# Mutating a minibinder against a single-stranded DNA-binding protein

The target was a single-stranded DNA-binding protein from Actinomycetes, possibly just one domain of it.

Target sequence: MIFNFTIEGNIAAEPRLGRTKNGHLVCAIRLLHNTRYRNAQGAWVEGRTVAVDVTCWRDLAERVAALHKGDTVIAELAEDLMIDTSGRYPTLTGTARTLALSMRWHGATSHRHAPAQADAHHHEIAVTGGYPTGQPTPDEIAEAQAAQMAPVA

Starting binder sequence: QDPDRGLIIMRLQFGKGFQVVEFVADDDDQKASLFVYNDDDDDDDDDDEFEELVKKFEKKFRKLKKSPNPEDLLEVFIDIIQLVIDFRKKNQ

Here is the predicted structure of the unmutated complex.
């Protein structure tokens, strides 16, 4: 079974580019999917918010690090998708297969040649316990996502 | 301008394109649609498991009768994701 999940959301904070203990390039992004609806009186009311904690790897991580808080993106997540409904906001976590800028509300500029690393801050992602594979592990993903909560200098 | 507003677009795809379920929600239009596509080129046991999963999706989707609000859309969306995760665990 192939599971594909795609959601549009706004980047909630500057992307956090870093490296794992094994030297893998990783970028952590939080997306917010906000909703609104008309109530019985015809007024617009804020609906539910879903948080999506996205982990990007390798070349995708470097490119996504150039995005900014407030950018609207469409994320396609991999089959490692998890959901936590225990908190006030449902939170999805997963690895990005890809990210695309959404031009639904704002234009975008394409760059055929990737610019030098953007002004995004990157922090060393907390060292994970020496995983030997070339693929990220659940613990590396969790630590990369947890680094999203670290203070930005 | 309010860059924090977003539209939910969710697509769930099973198999290699022969068995597809799409849930599409648009909170601006208060609409959701469940689309089921099943091309029976290979009649095997996966068809039975797919049909069982589709029945569960249809049961959840039936809660969204007419013009559902975004709260109800997200509730069904979360339920469907949990069903997919549970199904994946059972069939690995």
């Amino acid at each position: 079974m192939i599971f594909n999940f795609t959601i549009e959301g706004n980047i909630a904070a500057e992307p956090r580019l870093g490296r794992t203990k094994n030297g893998h390039l990783v970028c952590a992004i939080r997306l917010l999917h906000n909703t609104r609806y008309r109530n019985a009186q015809g007024a617009w009311v804020e609906g539910r918010t879903v948080a999506v904690d996205v982990t990007c790897w390798r070349d995708l991580a470097e490119r996504v690090a150039a995005l900014h808080k407030g950018d609207t993106v469409i994320a396609e997540l991999a089959e490692d998708l998890m959901i936590d409904t225990s908190g006030r906001y449902p939170t999805l976590t997963g690895t990005a297969r890809t990210l695309a800028l959404s031009m639904r509300w704002h234009g975008a500029t394409s760059h055929r040649h990737a610019p030098a690393q953007a002004d995004a801050h990157h922090h060393e992602i907390a060292v994970t316990g020496g995983y030997p594979t070339g693929q990220p592990t659940p613990d590396e993903i969790a630590e990369a996502q947890a680094a999203q909560m670290a203070p930005v200098a | 301008q309010d860059p924090d507003r977003g539209l939910i677009i969710m697509r769930l795809q099973f198999g290699k394109g022969f068995q597809v379920v799409e849930f599409v929600a648009d909170d601006d239009d208060q609409k959701a649609s469940l689309f089921v596509y099943n091309d029976d080129d290979d009649d095997d046991d996966d068809d039975d498991e797919f049909e069982e999963l589709v029945k569960k999706f249809e049961k959840k989707f039936r809660k969204l009768k007419k013009s559902p609000n975004p709260e109800d859309l997200l509730e069904v969306f979360i339920d469907i994701i949990q069903l997919v995760i549970d199904f994946r665990k059972k069939n690995q």

Every structure and binding effect described here was predicted by computation, and none was measured.

## Step 1: Asp4→Asn

Asp4 sat in the loop ahead of the binder's first strand and had no steady contact with the target. Relative to the starting design, Asp4→Asn raised the predicted affinity.

The new asparagine packed against the target's Thr35 and hydrogen-bonded to the backbone of Arg36, while the binder's Asp27 gained a hydrogen bond to target His33. An amide can donate hydrogen bonds where a carboxylate only accepts them, which may have helped anchor the loop. This variant became the baseline.

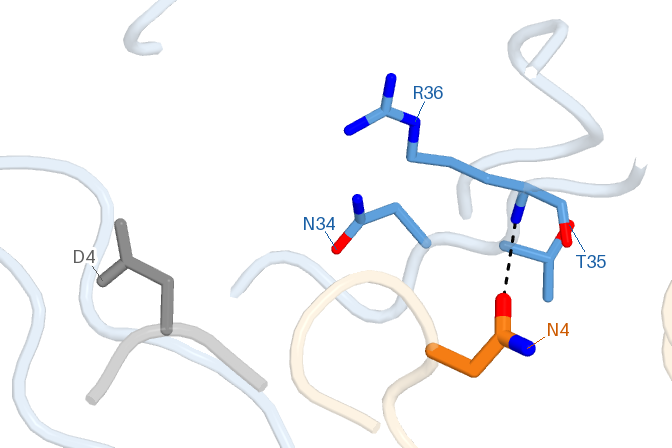
Asp4→Asn beside target Asn34, Thr35 and Arg36, with the old side chain in gray, the new one in orange and target residues in blue. Only one of the repeated predictions is pictured each time, with dashes for its possible hydrogen bonds; a bond that most other predictions lack is treated as absent in the text.

## Step 2: Glu71→Phe and Arg88→Ile

Both mutations were in the binder's second helix. Glu71 lay against the target's Tyr37, Gly47 and Arg48, while Arg88 touched target Met1 and hydrogen-bonded to the backbone of Glu79 and Leu81. Together, the mutations were predicted to weaken binding.

Phe71 kept Gly47 and Arg48 but lost Tyr37. Ile88 gave up the hydrogen bonds and packed on target Phe3, and the binder's Leu7 lost its backbone pairing with target Glu8. Removing an acid beside Arg48 could have been costly, though this step alone could not divide the blame. Neither mutation was kept.

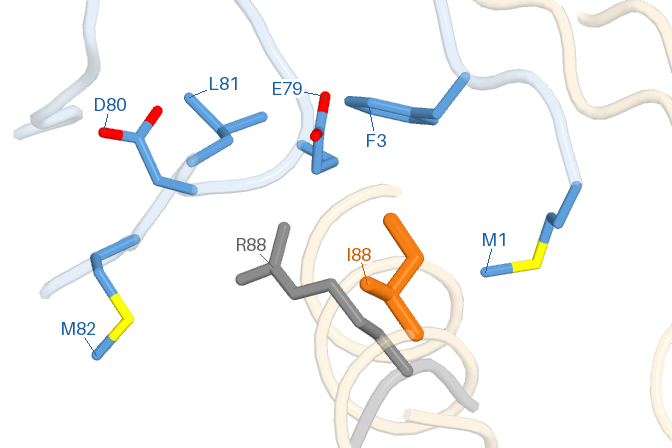
Arg88→Ile with target Met1, Phe3 and Glu79 through Met82.

## Step 3: Leu12→Trp

Leu12, in the binder's first strand, rested on the target's Met1 and Phe3. The main point about Leu12→Trp was that it weakened the modelled interaction.

Tryptophan still reached Phe3 but no longer touched Met1. The broad, rigid indole probably fitted this hydrophobic patch less well than the compact leucine, so Leu12 stayed.

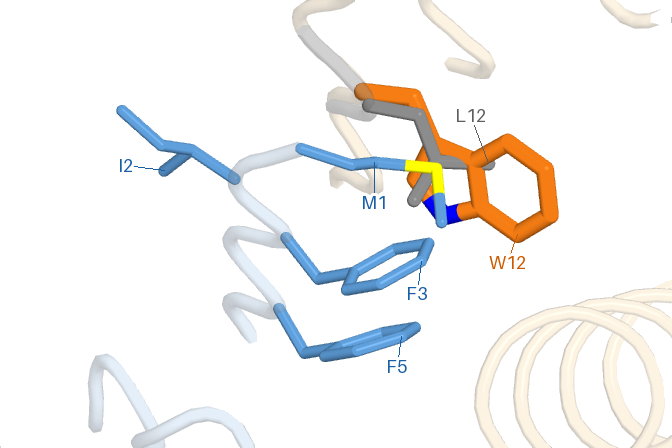
Leu12→Trp with target Met1, Ile2, Phe3 and Phe5.

## Step 4: Arg88→Ile

This step changed only Arg88, the helix residue that touched target Met1 and bonded to the backbone of Glu79 and Leu81. In the Arg88→Ile variant, the binder's predicted hold on the target was about the same.

Isoleucine packed against the target's Met1 and Phe3, and that nonpolar contact may have offset the lost hydrogen bonds. The result pointed to Glu71→Phe, or to the combination, as the trouble in step 2. The baseline kept its arginine.

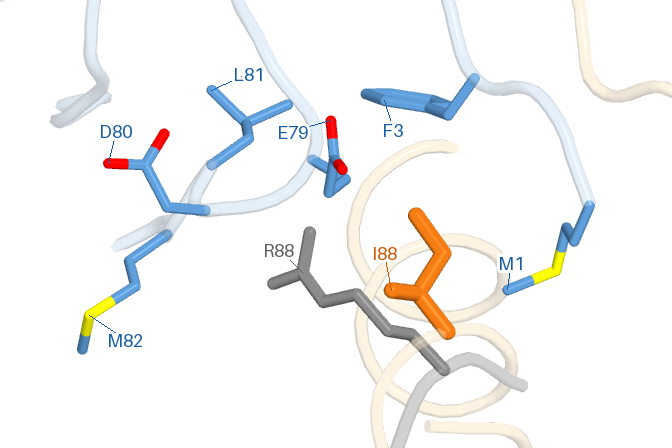
Arg88→Ile as a single mutation, with target Met1, Phe3 and Glu79 through Met82.

## Step 5: Gln13→Met and Phe87→Ile

Gln13, in the binder's first strand, paired through its backbone with the target's Ile2. Phe87, in the second helix, packed on target Met1. For the two mutations together, the prediction was essentially no change in affinity.

Met13 preserved the pairing and added side-chain contact with Ile2, and Ile87 still touched Met1. Both replacements seemed able to do the old jobs, although opposing effects could have cancelled. Neither was carried forward.

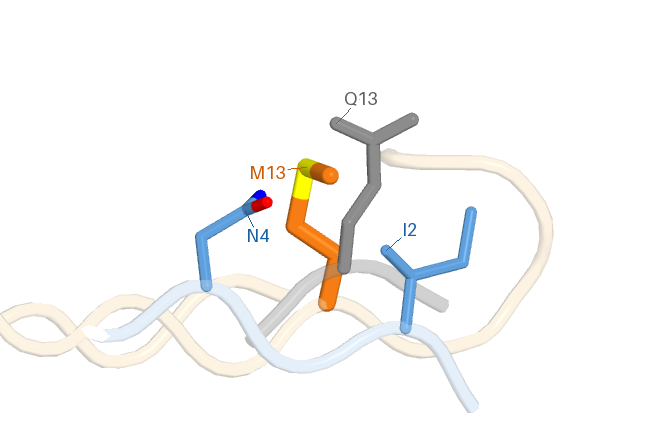
Gln13→Met with target Ile2 and Asn4.

## Step 6: Gln1→Met

The binder's N-terminal Gln1 only grazed the target's Trp44 and Trp105. Gln1→Met left the predicted affinity near that of the baseline.

The methionine brushed target Arg36 instead, just as lightly. A loosely held terminus probably buried too little surface for its side chain to matter, and the mutation was dropped.

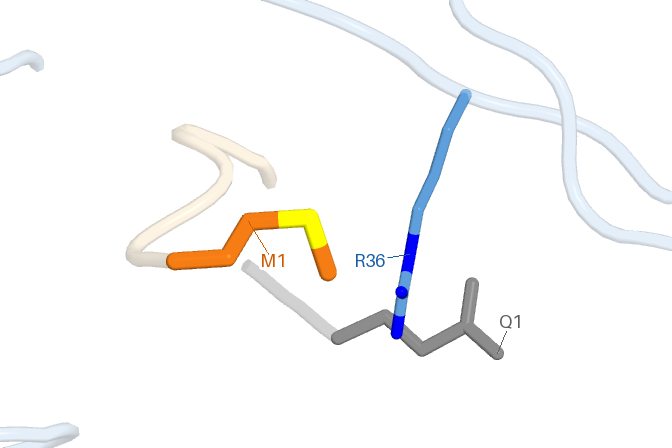
Gln1→Met near target Arg36.

## Step 7: Phe14→Ala

Phe14, toward the end of the binder's first strand, packed against the target's Met1. Phe14→Ala was predicted to leave binding roughly unchanged.

Alanine made no steady contact, and the pose shifted. The binder's Gly6 gained a backbone hydrogen bond to target Arg48 and its Ile8 reached target Phe5, while contacts with Trp105 and Thr35 were among those lost. The ring appeared dispensable, perhaps because the new pose compensated, but the baseline retained it.

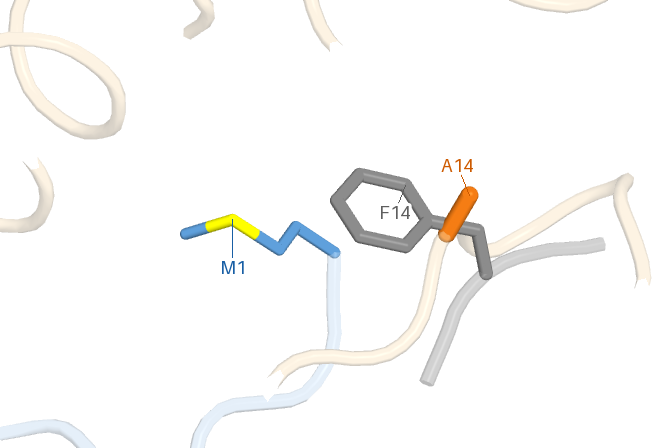
Phe14→Ala beside target Met1.

## Step 8: Leu12→His and Phe87→Val

These mutations approached one patch from the binder's strand and helix: Leu12 covered the target's Met1 and Phe3, and Phe87 also touched Met1. What stood out was that the pair greatly weakened the predicted interaction.

The variant could not be placed on the target with confidence, so there were no new contacts to interpret. Adding a polar imidazole while shrinking a nearby hydrophobe plausibly disrupted the patch. The earlier steps made position 12 the likelier culprit, but neither mutation was tested alone, and both were discarded.

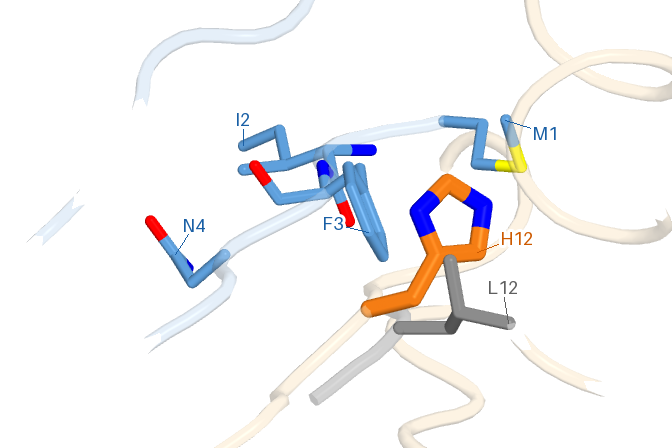
Leu12→His laid onto the baseline pose, with target Met1, Ile2, Phe3 and Asn4.

## Step 9: Gln13→Tyr

This step returned to the binder's Gln13, whose backbone paired with the target's Ile2. With Gln13→Tyr, the computed hold on the target was weaker.

The pose shifted so that Tyr13 paired with and packed on target Asn4. Likewise, the binder's Ile9 moved its pairing from target Thr6 to Glu8, and its Met10 left Phe3 for Ile7 and His33. The strand had in effect slipped by two residues, possibly because the bulky ring was poorly accommodated beside Ile2. Tyrosine was not kept.

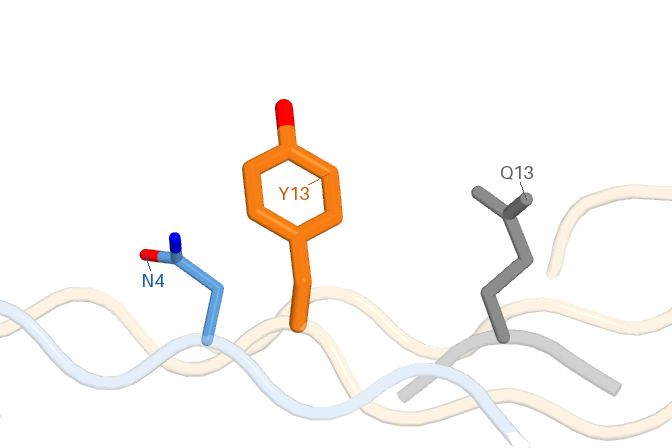
Gln13→Tyr with target Asn4.

## Step 10: Ile8→Met

Ile8, early in the binder's first strand, packed against the target's Ile7 and His33. The predicted outcome of Ile8→Met was a gain in affinity.

Met8 kept only the His33 contact. Elsewhere, the binder's Leu74 reached target Thr49, its Arg88 traded Met1 for Phe3, and its Phe77 lost Leu92. These exchanges did not clearly explain the gain, though a flexible, unbranched side chain may have settled more easily against the histidine. Met8 joined Asn4 in the baseline.

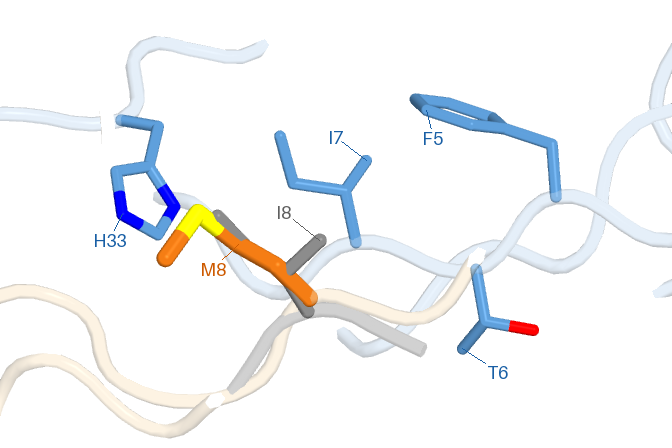
Ile8→Met with target Phe5, Thr6, Ile7 and His33.

## Step 11: Ile78→Gly

Ile78 projected from the binder's second helix onto the target's Val50, Ile83 and Pro90. Against the baseline, Ile78→Gly sharply lowered the predicted affinity.

Glycine scarcely touched the target, coming near only Thr85. The pose shifted, and the binder lost the bond from its Asn4 to target Arg36 and the salt bridge from its Asp26 to target Arg104. Stripping away the side chain probably left a hydrophobic hollow unfilled, and glycine also tends to destabilize helices. The mutation was set aside.

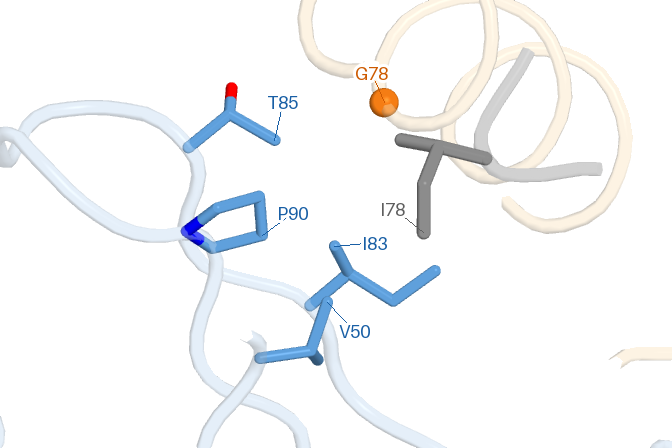
Ile78→Gly with target Val50, Ile83, Thr85 and Pro90.

## Step 12: Gln13→Glu

The binder's Gln13, still paired with the backbone of target Ile2, was next replaced by its acidic counterpart. In the calculations, Gln13→Glu strengthened binding.

Glu13 maintained the pairing and packed against Ile2. Methionine had done the same in step 5 without a net gain, so packing alone was an unconvincing explanation. The charge may have helped, but no salt bridge appeared and the cause remained uncertain. Glu13 entered the baseline.

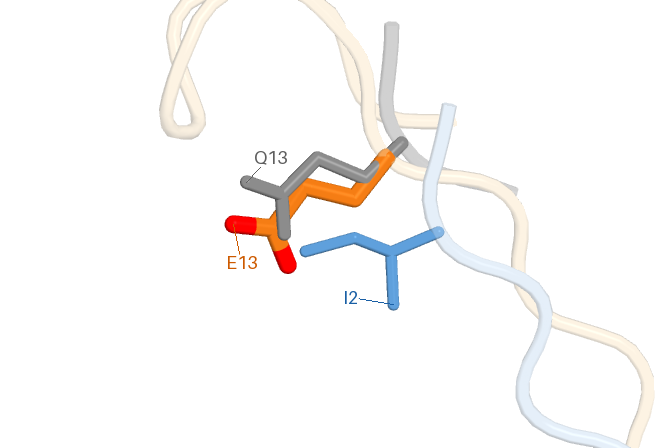
Gln13→Glu beside target Ile2.

## Step 13: Arg5→Gly and Ile78→Leu

Arg5, in the binder's N-terminal loop, lay against the target's Gly9, Asn10 and His33 and hydrogen-bonded to Asn10. In the helix, Ile78 now touched target Val50 and Ile83. The key finding for this pair was a stronger modelled interaction.

Gly5 replaced the arginine's contacts with backbone pairing to target Asn34, and Leu78 packed on Val50 and Pro90. Glycine's flexibility may have let the loop approach the target's strand, while leucine preserved hydrophobic bulk and suits a helix well. Their contributions could not be separated, and both went into the baseline.

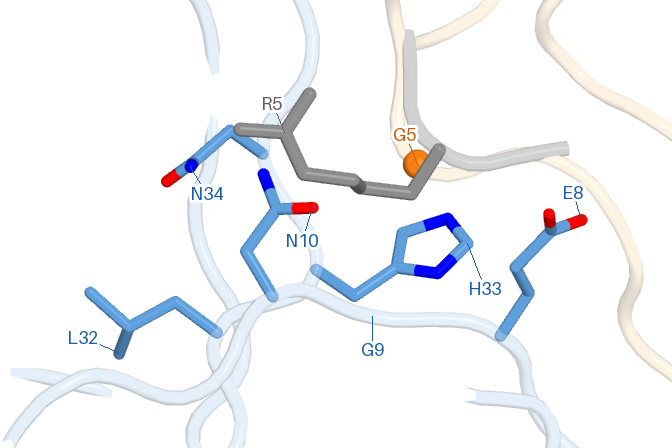
Arg5→Gly with target Glu8, Gly9, Asn10, His33 and Asn34.

## Step 14: Leu73→Pro

Leu73 lay early in the binder's second helix and made no steady contact with the target. In the Leu73→Pro variant, the predicted hold was far weaker.

Proline made no lasting contact either, yet the binder's Asn4 lost both target Thr35 and its bond to Arg36. Proline lacks the amide hydrogen needed for helical hydrogen bonding, so it probably distorted the helix or its packing within the binder. Leu73 was retained.

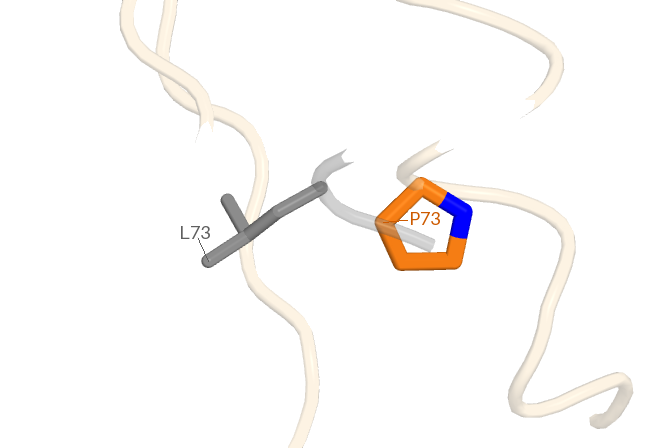
Leu73→Pro, with no target residue close enough to be drawn.

## Step 15: Arg11→His

Arg11, midway along the binder's first strand, paired through its backbone with the target's Asn4. For Arg11→His, the calculations gave little or no change in affinity.

His11 made the same pairing. The binder's Met10 lost target Phe3, and its Ile81 exchanged target Leu92 for Leu81. A contact made through the main chain was presumably fairly indifferent to the side chain, and the baseline kept Arg11.

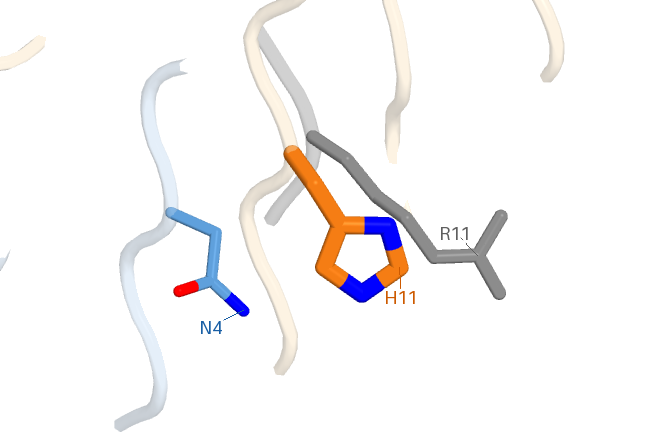
Arg11→His opposite target Asn4.

## Step 16: Val21→Ile and Leu74→Asn

Val21, in the binder's second strand, had no steady target contact, whereas Leu74, in the second helix, nestled among the target's His33, Thr35, Arg48 and Val50. Compared with the baseline, the double mutation lowered the predicted affinity.

Ile21 stayed out of the interface. Asn74 hydrogen-bonded to Thr35 and still touched Arg48, but lost His33 and Val50, and the binder's Glu71 also lost Arg48. The new bond probably did not repay the lost nonpolar packing, although an internal effect of Ile21 could not be excluded. Neither mutation was adopted.

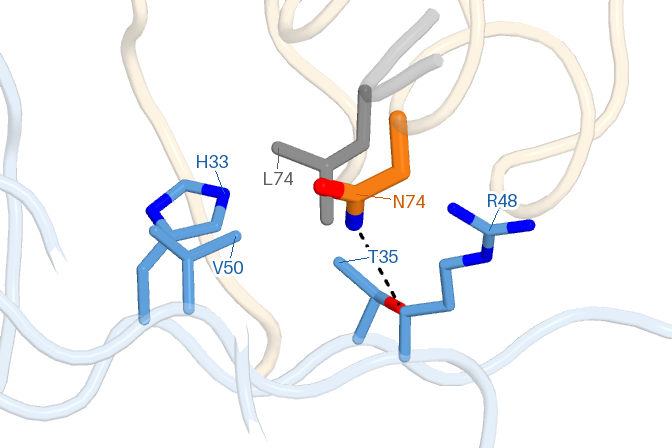
Leu74→Asn with target His33, Thr35, Arg48 and Val50.

## The final design

The best design was the baseline from step 13, carrying Asp4→Asn, Arg5→Gly, Ile8→Met, Gln13→Glu and Ile78→Leu. It was predicted to bind far better than the starting design, and its interface was modelled with confidence.

Final binder sequence: QDPNGGLMIMRLEFGKGFQVVEFVADDDDQKASLFVYNDDDDDDDDDDEFEELVKKFEKKFRKLKKSPNPEDLLEVFLDIIQLVIDFRKKNQ

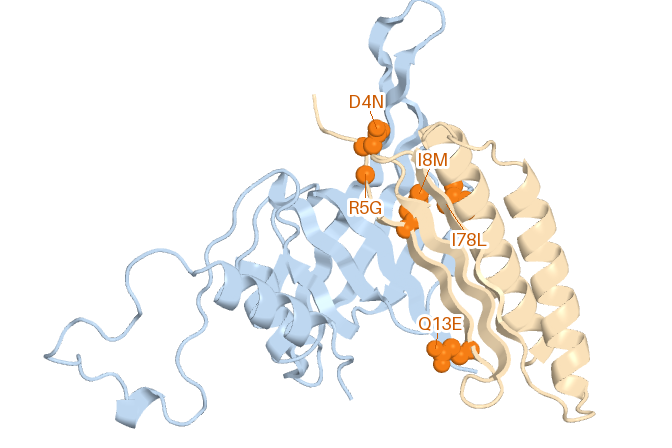
The final complex, with the target in pale blue, the binder in pale orange and the side chains that differ from the start as orange spheres.

## What this target wants from a binder

The predictions favored a strand paired in register with the target's first strand, with binder residues 7, 9, 11 and 13 opposite target Glu8, Thr6, Asn4 and Ile2. Along it, they preferred methionine at 8 against His33, leucine at 12 against Met1 and Phe3, and glutamate at 13. In the preceding loop, they favored asparagine at 4 for the Arg36 backbone, and the best design had glycine at 5 paired with Asn34.

From the helix, the models favored aliphatic side chains at 74 and 78, both reaching target Val50. The binder's Met10, Phe77, Ile81, Val84 and Ile85 covered the target's Phe3, Phe5, Met82, Ile83 and Leu92, and its Asp26 and Asp28 formed salt bridges with target Arg104, though none of these was mutated. Binder positions 1, 11, 14 and 88 tolerated the replacements tried.

The predictions argued against bulky aromatics at binder positions 12 and 13, glycine at 78 and proline at 73. Less certainly, because each came with a second mutation, they also disfavored polar residues at 12 or 74 and phenylalanine in place of Glu71.